Researcher: The target is a bacterial peptidyl-prolyl cis-trans isomerase. Its site combines an aromatic pocket with neighbouring loops, and the binder is a helical minibinder of 81 residues.

Target sequence: MSTISDVSSKAFTQNPYNQGIKNAAEGKKFLEENKHKSEVETTESGLQYKVIKKGSGRNPKASDEVEVHYRGTLLNGQEFDSSYQRNKSTTFKLDQVIAGWTEGLQKMSKGSKFEFYIPPELAYGKMGTMGKIGPNATLIFEVELLDIKH

Starting binder: EEVSEEQREEDNRVLDILIRRARRYLRIARREGVSVRTRAFIQRMMEIFYEFYVRVVDYGSRRARRLRELFRRIMEELFPV

Co-folded model of the target and the binder:
Amino acid sequence: MSTISDVSSKAFTQNPYNQGIKNAAEGKKFLEENKHKSEVETTESGLQYKVIKKGSGRNPKASDEVEVHYRGTLLNGQEFDSSYQRNKSTTFKLDQVIAGWTEGLQKMSKGSKFEFYIPPELAYGKMGTMGKIGPNATLIFEVELLDIKH
Amino acid sequence: EEVSEEQREEDNRVLDILIRRARRYLRIARREGVSVRTRAFIQRMMEIFYEFYVRVVDYGSRRARRLRELFRRIMEELFPV
């Protein structure tokens, strides 16, 4: 018979807090292993990235708008967002996106394509989105920078 | 059962307060030209509300679902990505 303690145990993986503990542990393990890959760079913030395609010219500033194609997945490979699926690029104000994007895209020049591995502190944090992205989720983004708009 | 119901009523009183404040934050987040500082403040407040939210007894209640929906909408306004 379920008690409050037993119900908490059984609902533990359905409880957002408990899902967050699990996600955090999985993300920390992933990022620790990933940072040792030869083509992965780790910044002071803990953001990790890999250059897939080099671009040319200037990098955007945080105050710029950026036009991108992008795909976002969870660590289990589940896609939660994609401009490629919509067959249409998307424009964002770079200072109005998650911190990992704000930092990461400033390392990109026009025409480049990076893969980002974003710890939750630089993404949606403890809370997630209350949708496809759970609490303390580490995210993988593939981002192609198409244009920079001032 | 009585203890659980008492906790549920207490949760509901707090949830009502948080829902009202979250609605205000949603209206602010929808404004044009919301500063980076204000967006960060709202995000911190949502995280504080979330810490209470994960402790409520009845996640299926109408109030809990309402707050969860407000969290989702606020996060979408603050961070389209």

How do they meet?

Modeller: The binder's last residue, V81, sits among target Y70, F92, W101 and F141. Binder helices 2 and 3 flank the target loop carrying K126, M127 and M130, and helix 2 also reaches target D95 and Q96. All structures and outcomes here are computed predictions, not laboratory measurements.

Researcher: Is the first step, Y50F/V81A, tolerated without loss of affinity?

Modeller: No, predicted affinity falls sharply. Without its hydroxyl, position 50 in helix 2 loses target K126. The terminal alanine keeps only target F92 of the pocket's aromatics, and its backbone hydrogen bond moves from target I98 to Y124. Either substitution could be responsible.

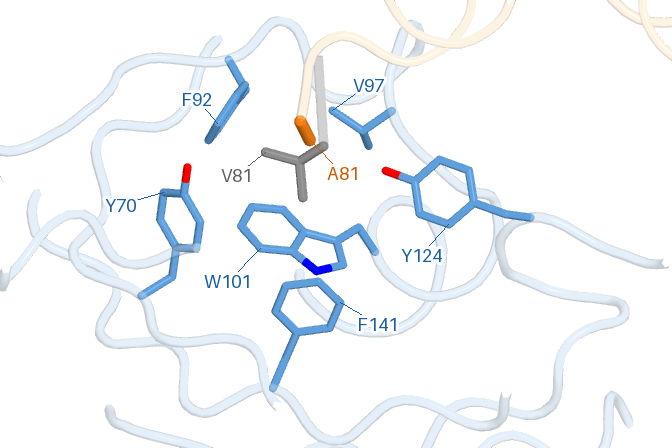
V81A beside target Y70, F92, W101 and F141, with the old side chain gray, the new one orange and target residues blue. Here and below, any dashes link polar atoms that lie close in one sampled model; the text counts only contacts that most of the models share.

Researcher: What's the verdict on V36N?

Modeller: Favourable: predicted binding improves. In helix 2, valine merely rests against target D95, whereas asparagine hydrogen-bonds to both D95 and Q96. An amide probably suits this polar patch better. V36N is carried forward.

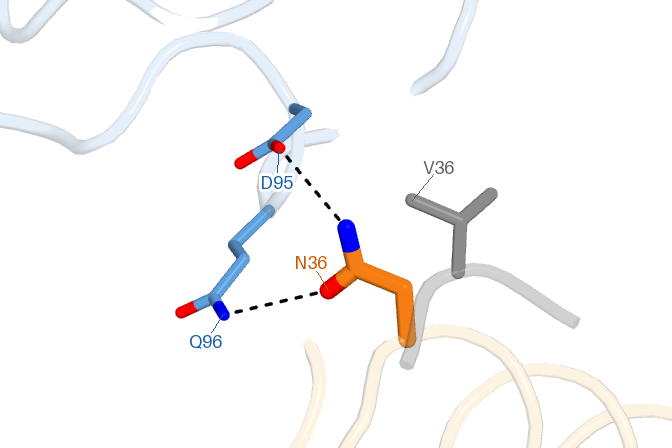
V36N beside target D95 and Q96.

Researcher: Would Y50V bind more weakly than the best design so far, or more strongly?

Modeller: Much more weakly, the prediction says. Tyrosine touches target P16, K126, M127 and M130 and hydrogen-bonds to the K126 backbone. Valine retains only the methionines, apparently lacking the reach and the hydroxyl to do more.

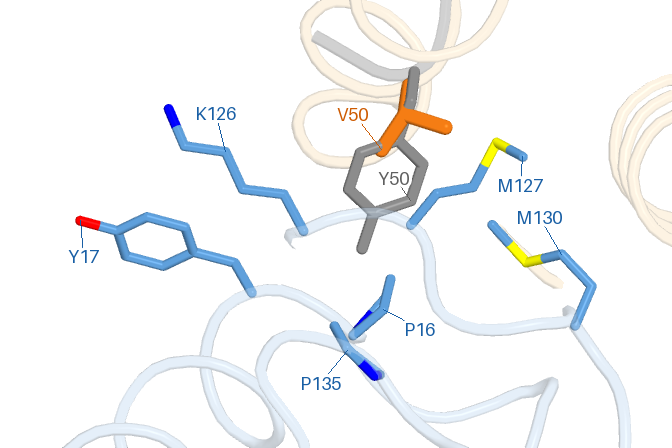
Y50V with target P16, K126, M127 and M130.

Researcher: Where does F79W stand relative to the best design so far?

Modeller: About level in predicted binding, so it is not kept. In the binder's tail, tryptophan retains target V97 and Y124 and trades I98 for Q96. The larger ring seems to fit without adding much.

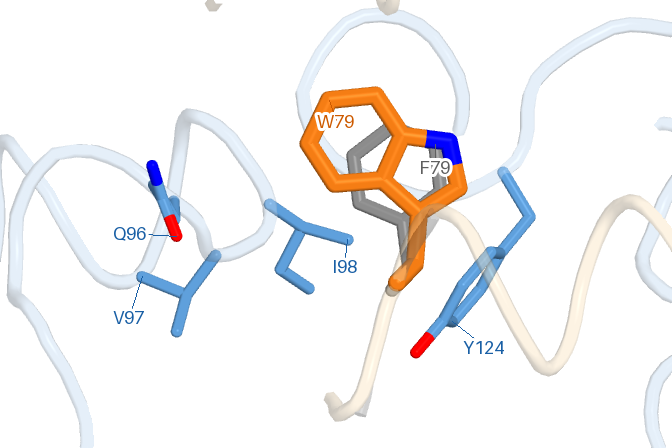
F79W with target Q96, V97, I98 and Y124.

Researcher: Which better describes Y53H/F71E, a stronger binder or a weaker one?

Modeller: A weaker one, as modelled. Binder Y53 only grazes target P16, and histidine finds no lasting partner. In helix 3, F71 lies against target M127 and M130, while glutamate keeps only M127. The pose shifts, and binder Y50 and R68 also lose target M130. A charge beside the methionines is a plausible cause, though it is not isolated.

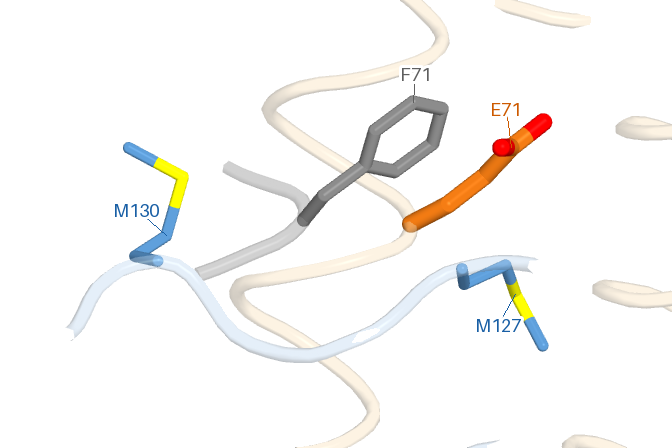
F71E beside target M127 and M130.

Researcher: Is R68F tolerated without loss of affinity?

Modeller: No, the predicted loss is large. This helix 3 arginine spans target A11, F12 and M130, but phenylalanine reaches only M130. Binder Y59 also comes away from target P16. A rigid ring may be unable to bridge these patches.

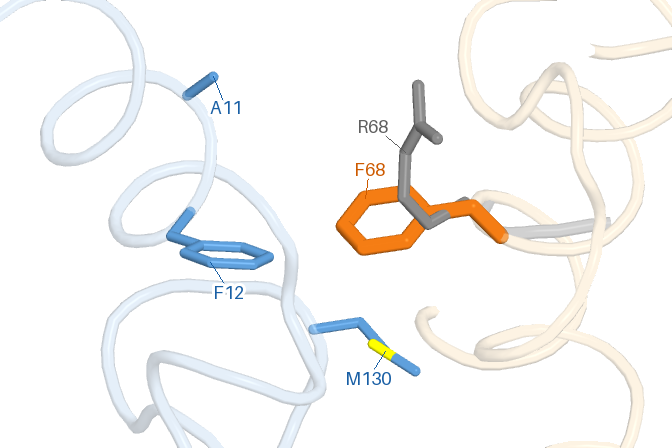
R68F with target A11, F12 and M130.

Researcher: What's the verdict on R39A/E51M?

Modeller: Unfavourable, with far weaker predicted binding. Helix 2 loses both the hydrogen bond from R39 to the target's Q96 backbone and the salt bridge from E51 to target K126, and neither replacement engages the target. The binder shifts, and its N36 loses its hydrogen bonds too. These polar links may hold the helix in register, but their shares cannot be separated.

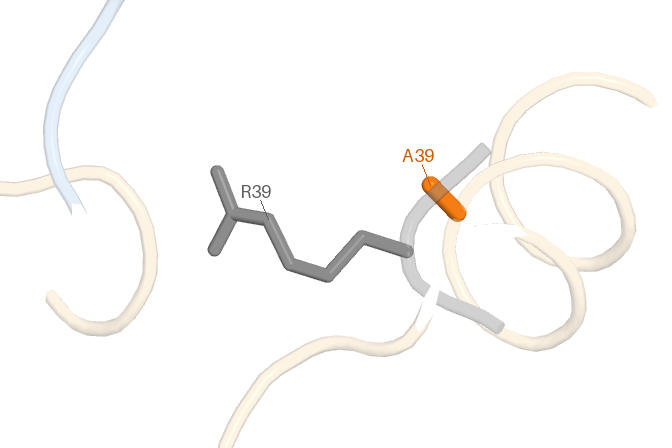
R39A, with the old binder laid onto the new pose and no target residue near enough to draw.

Researcher: Would F79G bind more weakly or more strongly?

Modeller: Far more weakly, by prediction. Phenylalanine covers target V97, I98 and Y124, whereas glycine only brushes Y124, and binder P80 loses target F92. Glycine removes hydrophobic surface and probably loosens the tail as well.

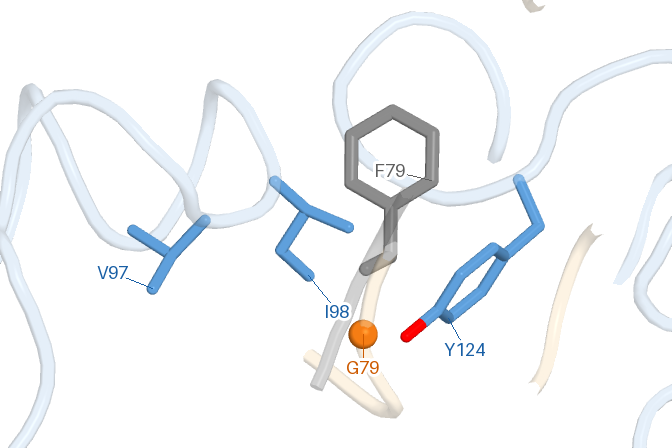
F79G with target V97, I98 and Y124.

Researcher: Where does V81A alone stand against the best design so far?

Modeller: Far behind in predicted binding. Alanine keeps target F92 but loses Y70 and W101, and its backbone bonds to Y124 in place of I98. A methyl group seems too small for the pocket. So V81A is damaging without Y50F, whose own effect remains unknown.

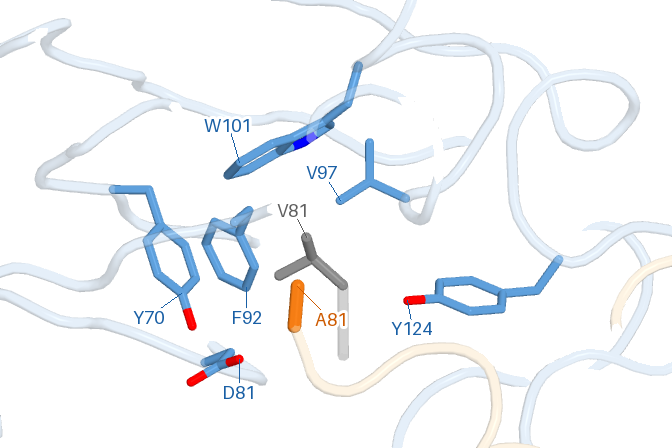
V81A with target Y70, F92, W101 and Y124.

Researcher: Is R68M better described as a stronger binder or a weaker one?

Modeller: A much weaker one, as computed. Like phenylalanine, methionine keeps target M130 and loses A11 and F12, and binder Y59 again leaves target P16. Flexibility alone is evidently not enough, which suggests that arginine's length or charged tip matters.

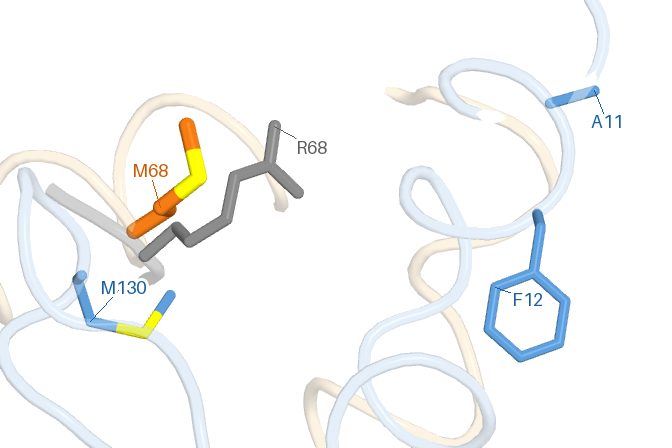
R68M with target A11, F12 and M130.

Researcher: Is R65E/F71Y tolerated without loss of affinity?

Modeller: No, predicted affinity drops. In helix 3, glutamate gives up the contact R65 makes with target F12, while tyrosine still meets target M127 and M130. Binder F79 also leaves target V97 and I98. The reversed charge or the added hydroxyl could be at fault.

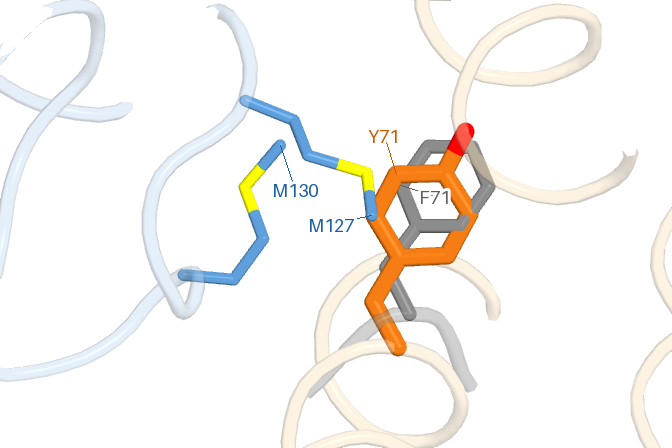
F71Y beside target M127 and M130.

Researcher: What's the verdict on Y59H/F79L?

Modeller: Unfavourable, with weaker predicted binding. Y59, in a binder loop, hydrogen-bonds to target N15 and lies against N15 and P16, and histidine keeps none of this. Leucine likewise loses the hold of F79 on target V97, I98 and Y124, while binder N36 and R39 lose contacts around target Q96. Both substituted positions may need a larger ring, but this step cannot apportion the loss.

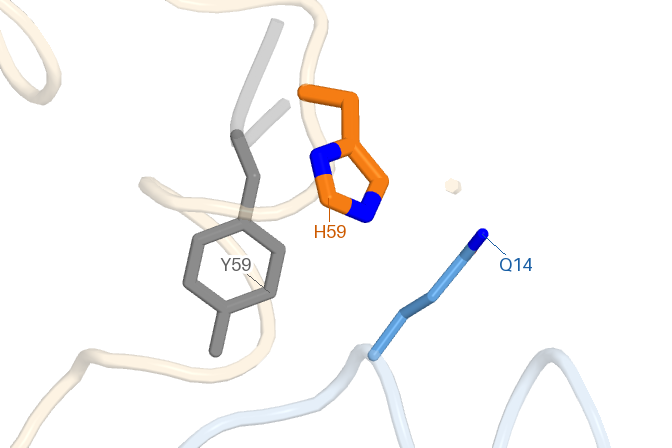
Y59H near target Q14, with the old binder laid onto the new pose.

Researcher: Would L78S/V81M bind more weakly or more strongly?

Modeller: More weakly, in the prediction. Serine drops the faint contact of binder L78 with target Q96. Methionine meets target F92, V97 and W101 but loses Y70 and the I98 backbone bond. The pose shifts, and binder N36 loses its hydrogen bonds. The pocket may prefer a compact, branched side chain, although serine could also unsettle helix 3.

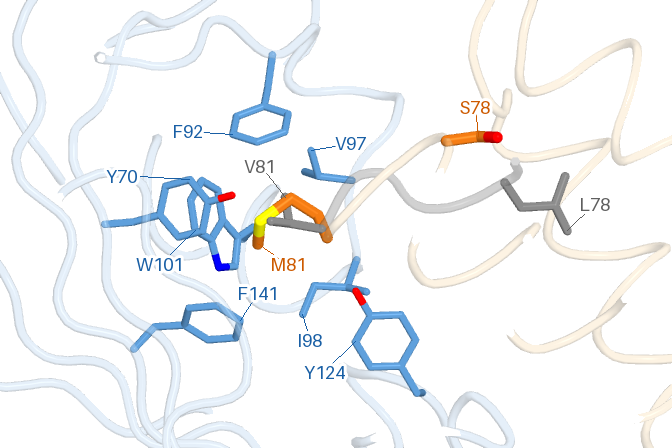
V81M and L78S with target Y70, F92, V97, I98 and W101.

Researcher: Where does R65F stand relative to the best design so far?

Modeller: Level with it in predicted binding, and it is not kept. Arginine's contact with target F12 disappears and phenylalanine makes no stable replacement, so that contact seems dispensable. Its loss alone is therefore unlikely to explain R65E/F71Y.

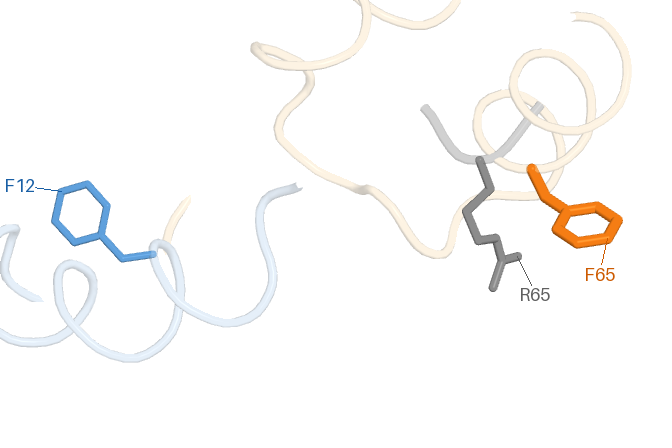
R65F near target F12.

Researcher: Which better describes R39K/Y59F, stronger or weaker?

Modeller: Weaker, as modelled. Lysine only skims target Q96, without arginine's bond to its backbone. Phenylalanine stays on target N15 and P16 and adds T13, but cannot hydrogen-bond to N15. Binder N36 also swaps its usual bonds for one to the target's D95 backbone. Both substitutions look conservative, yet each removes a hydrogen bond, which may explain the decline.

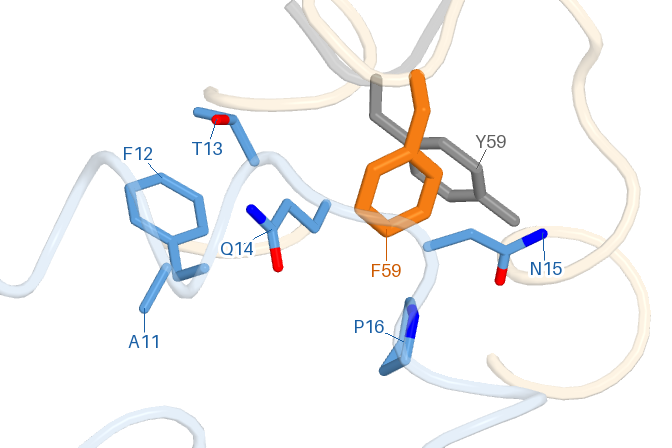
Y59F with target T13, N15 and P16.

Researcher: Is Q43R/F71M tolerated without loss of affinity?

Modeller: Yes, and predicted affinity even improves. Q43 in helix 2 has no regular partner, whereas arginine hydrogen-bonds to the backbone of target A123. M71 keeps target M130 but loses M127. Nearby, binder R72 gains target G131 and binder M75 gains target Y124 and T129, though the tail gives up some hydrophobic contact. The new bond and the resettled helix 3 may both help. The substitutions are carried forward together.

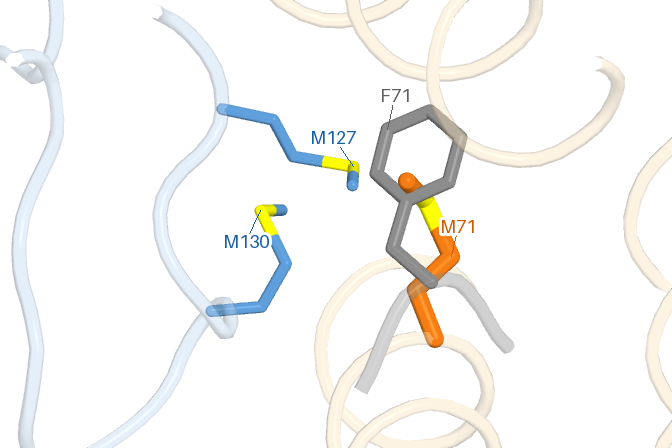
F71M beside target M127 and M130.

Researcher: What's the verdict on V34S/R43K?

Modeller: Unfavourable: predicted binding weakens. Binder loop position 34 only grazes target Q96 with either side chain. Lysine loses the bond to target A123, and binder M75 loses target Y124. That points to a role for arginine at 43, though V34S may contribute.

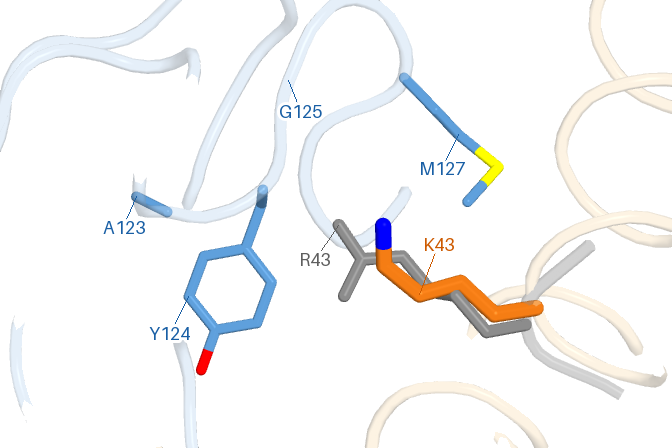
R43K with target A123, Y124, G125 and M127.

Researcher: Which design is best overall?

Modeller: The one carrying V36N/Q43R/F71M. It is predicted to bind far better than the start, with a confidently modelled interface.

Final binder: EEVSEEQREEDNRVLDILIRRARRYLRIARREGVSNRTRAFIRRMMEIFYEFYVRVVDYGSRRARRLRELMRRIMEELFPV

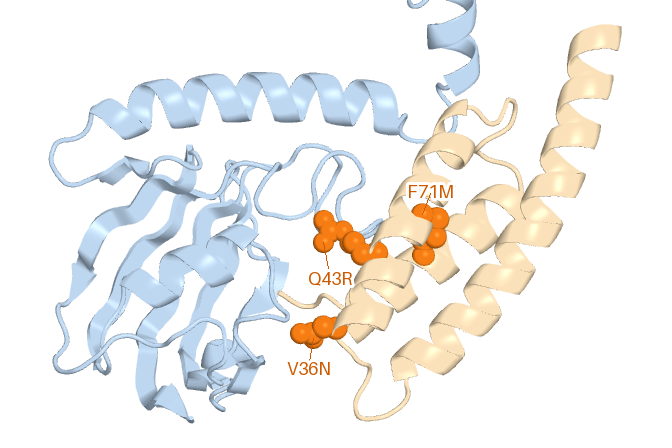
The final complex, with the target pale blue, the binder pale orange and side chains that differ from the start as orange spheres.

Researcher: What does this target want from a binder?

Modeller: The predictions favour valine at binder position 81, seated among target Y70, F92 and W101 with its backbone bonded to I98. They also favour tyrosine at 50, spanning target K126, M127 and M130, and arginine at 68. Each has support from single substitutions. Position 79 accepts phenylalanine or tryptophan, although its side-chain contacts fade in the final design.

Around these, the predictions favour hydrogen bonds to the target's loops, most clearly from asparagine at 36 to target D95 and Q96. Paired substitutions give less certain support to arginine at 39 and 43, glutamate at 51, tyrosine at 59, and a nonpolar residue such as methionine at 71, against target M130.

They argue against small side chains at binder positions 50, 79 and 81, and against hydrophobic replacements for R68. More tentatively, they disfavour polar groups at 71 and lysine in place of arginine at 39 or 43.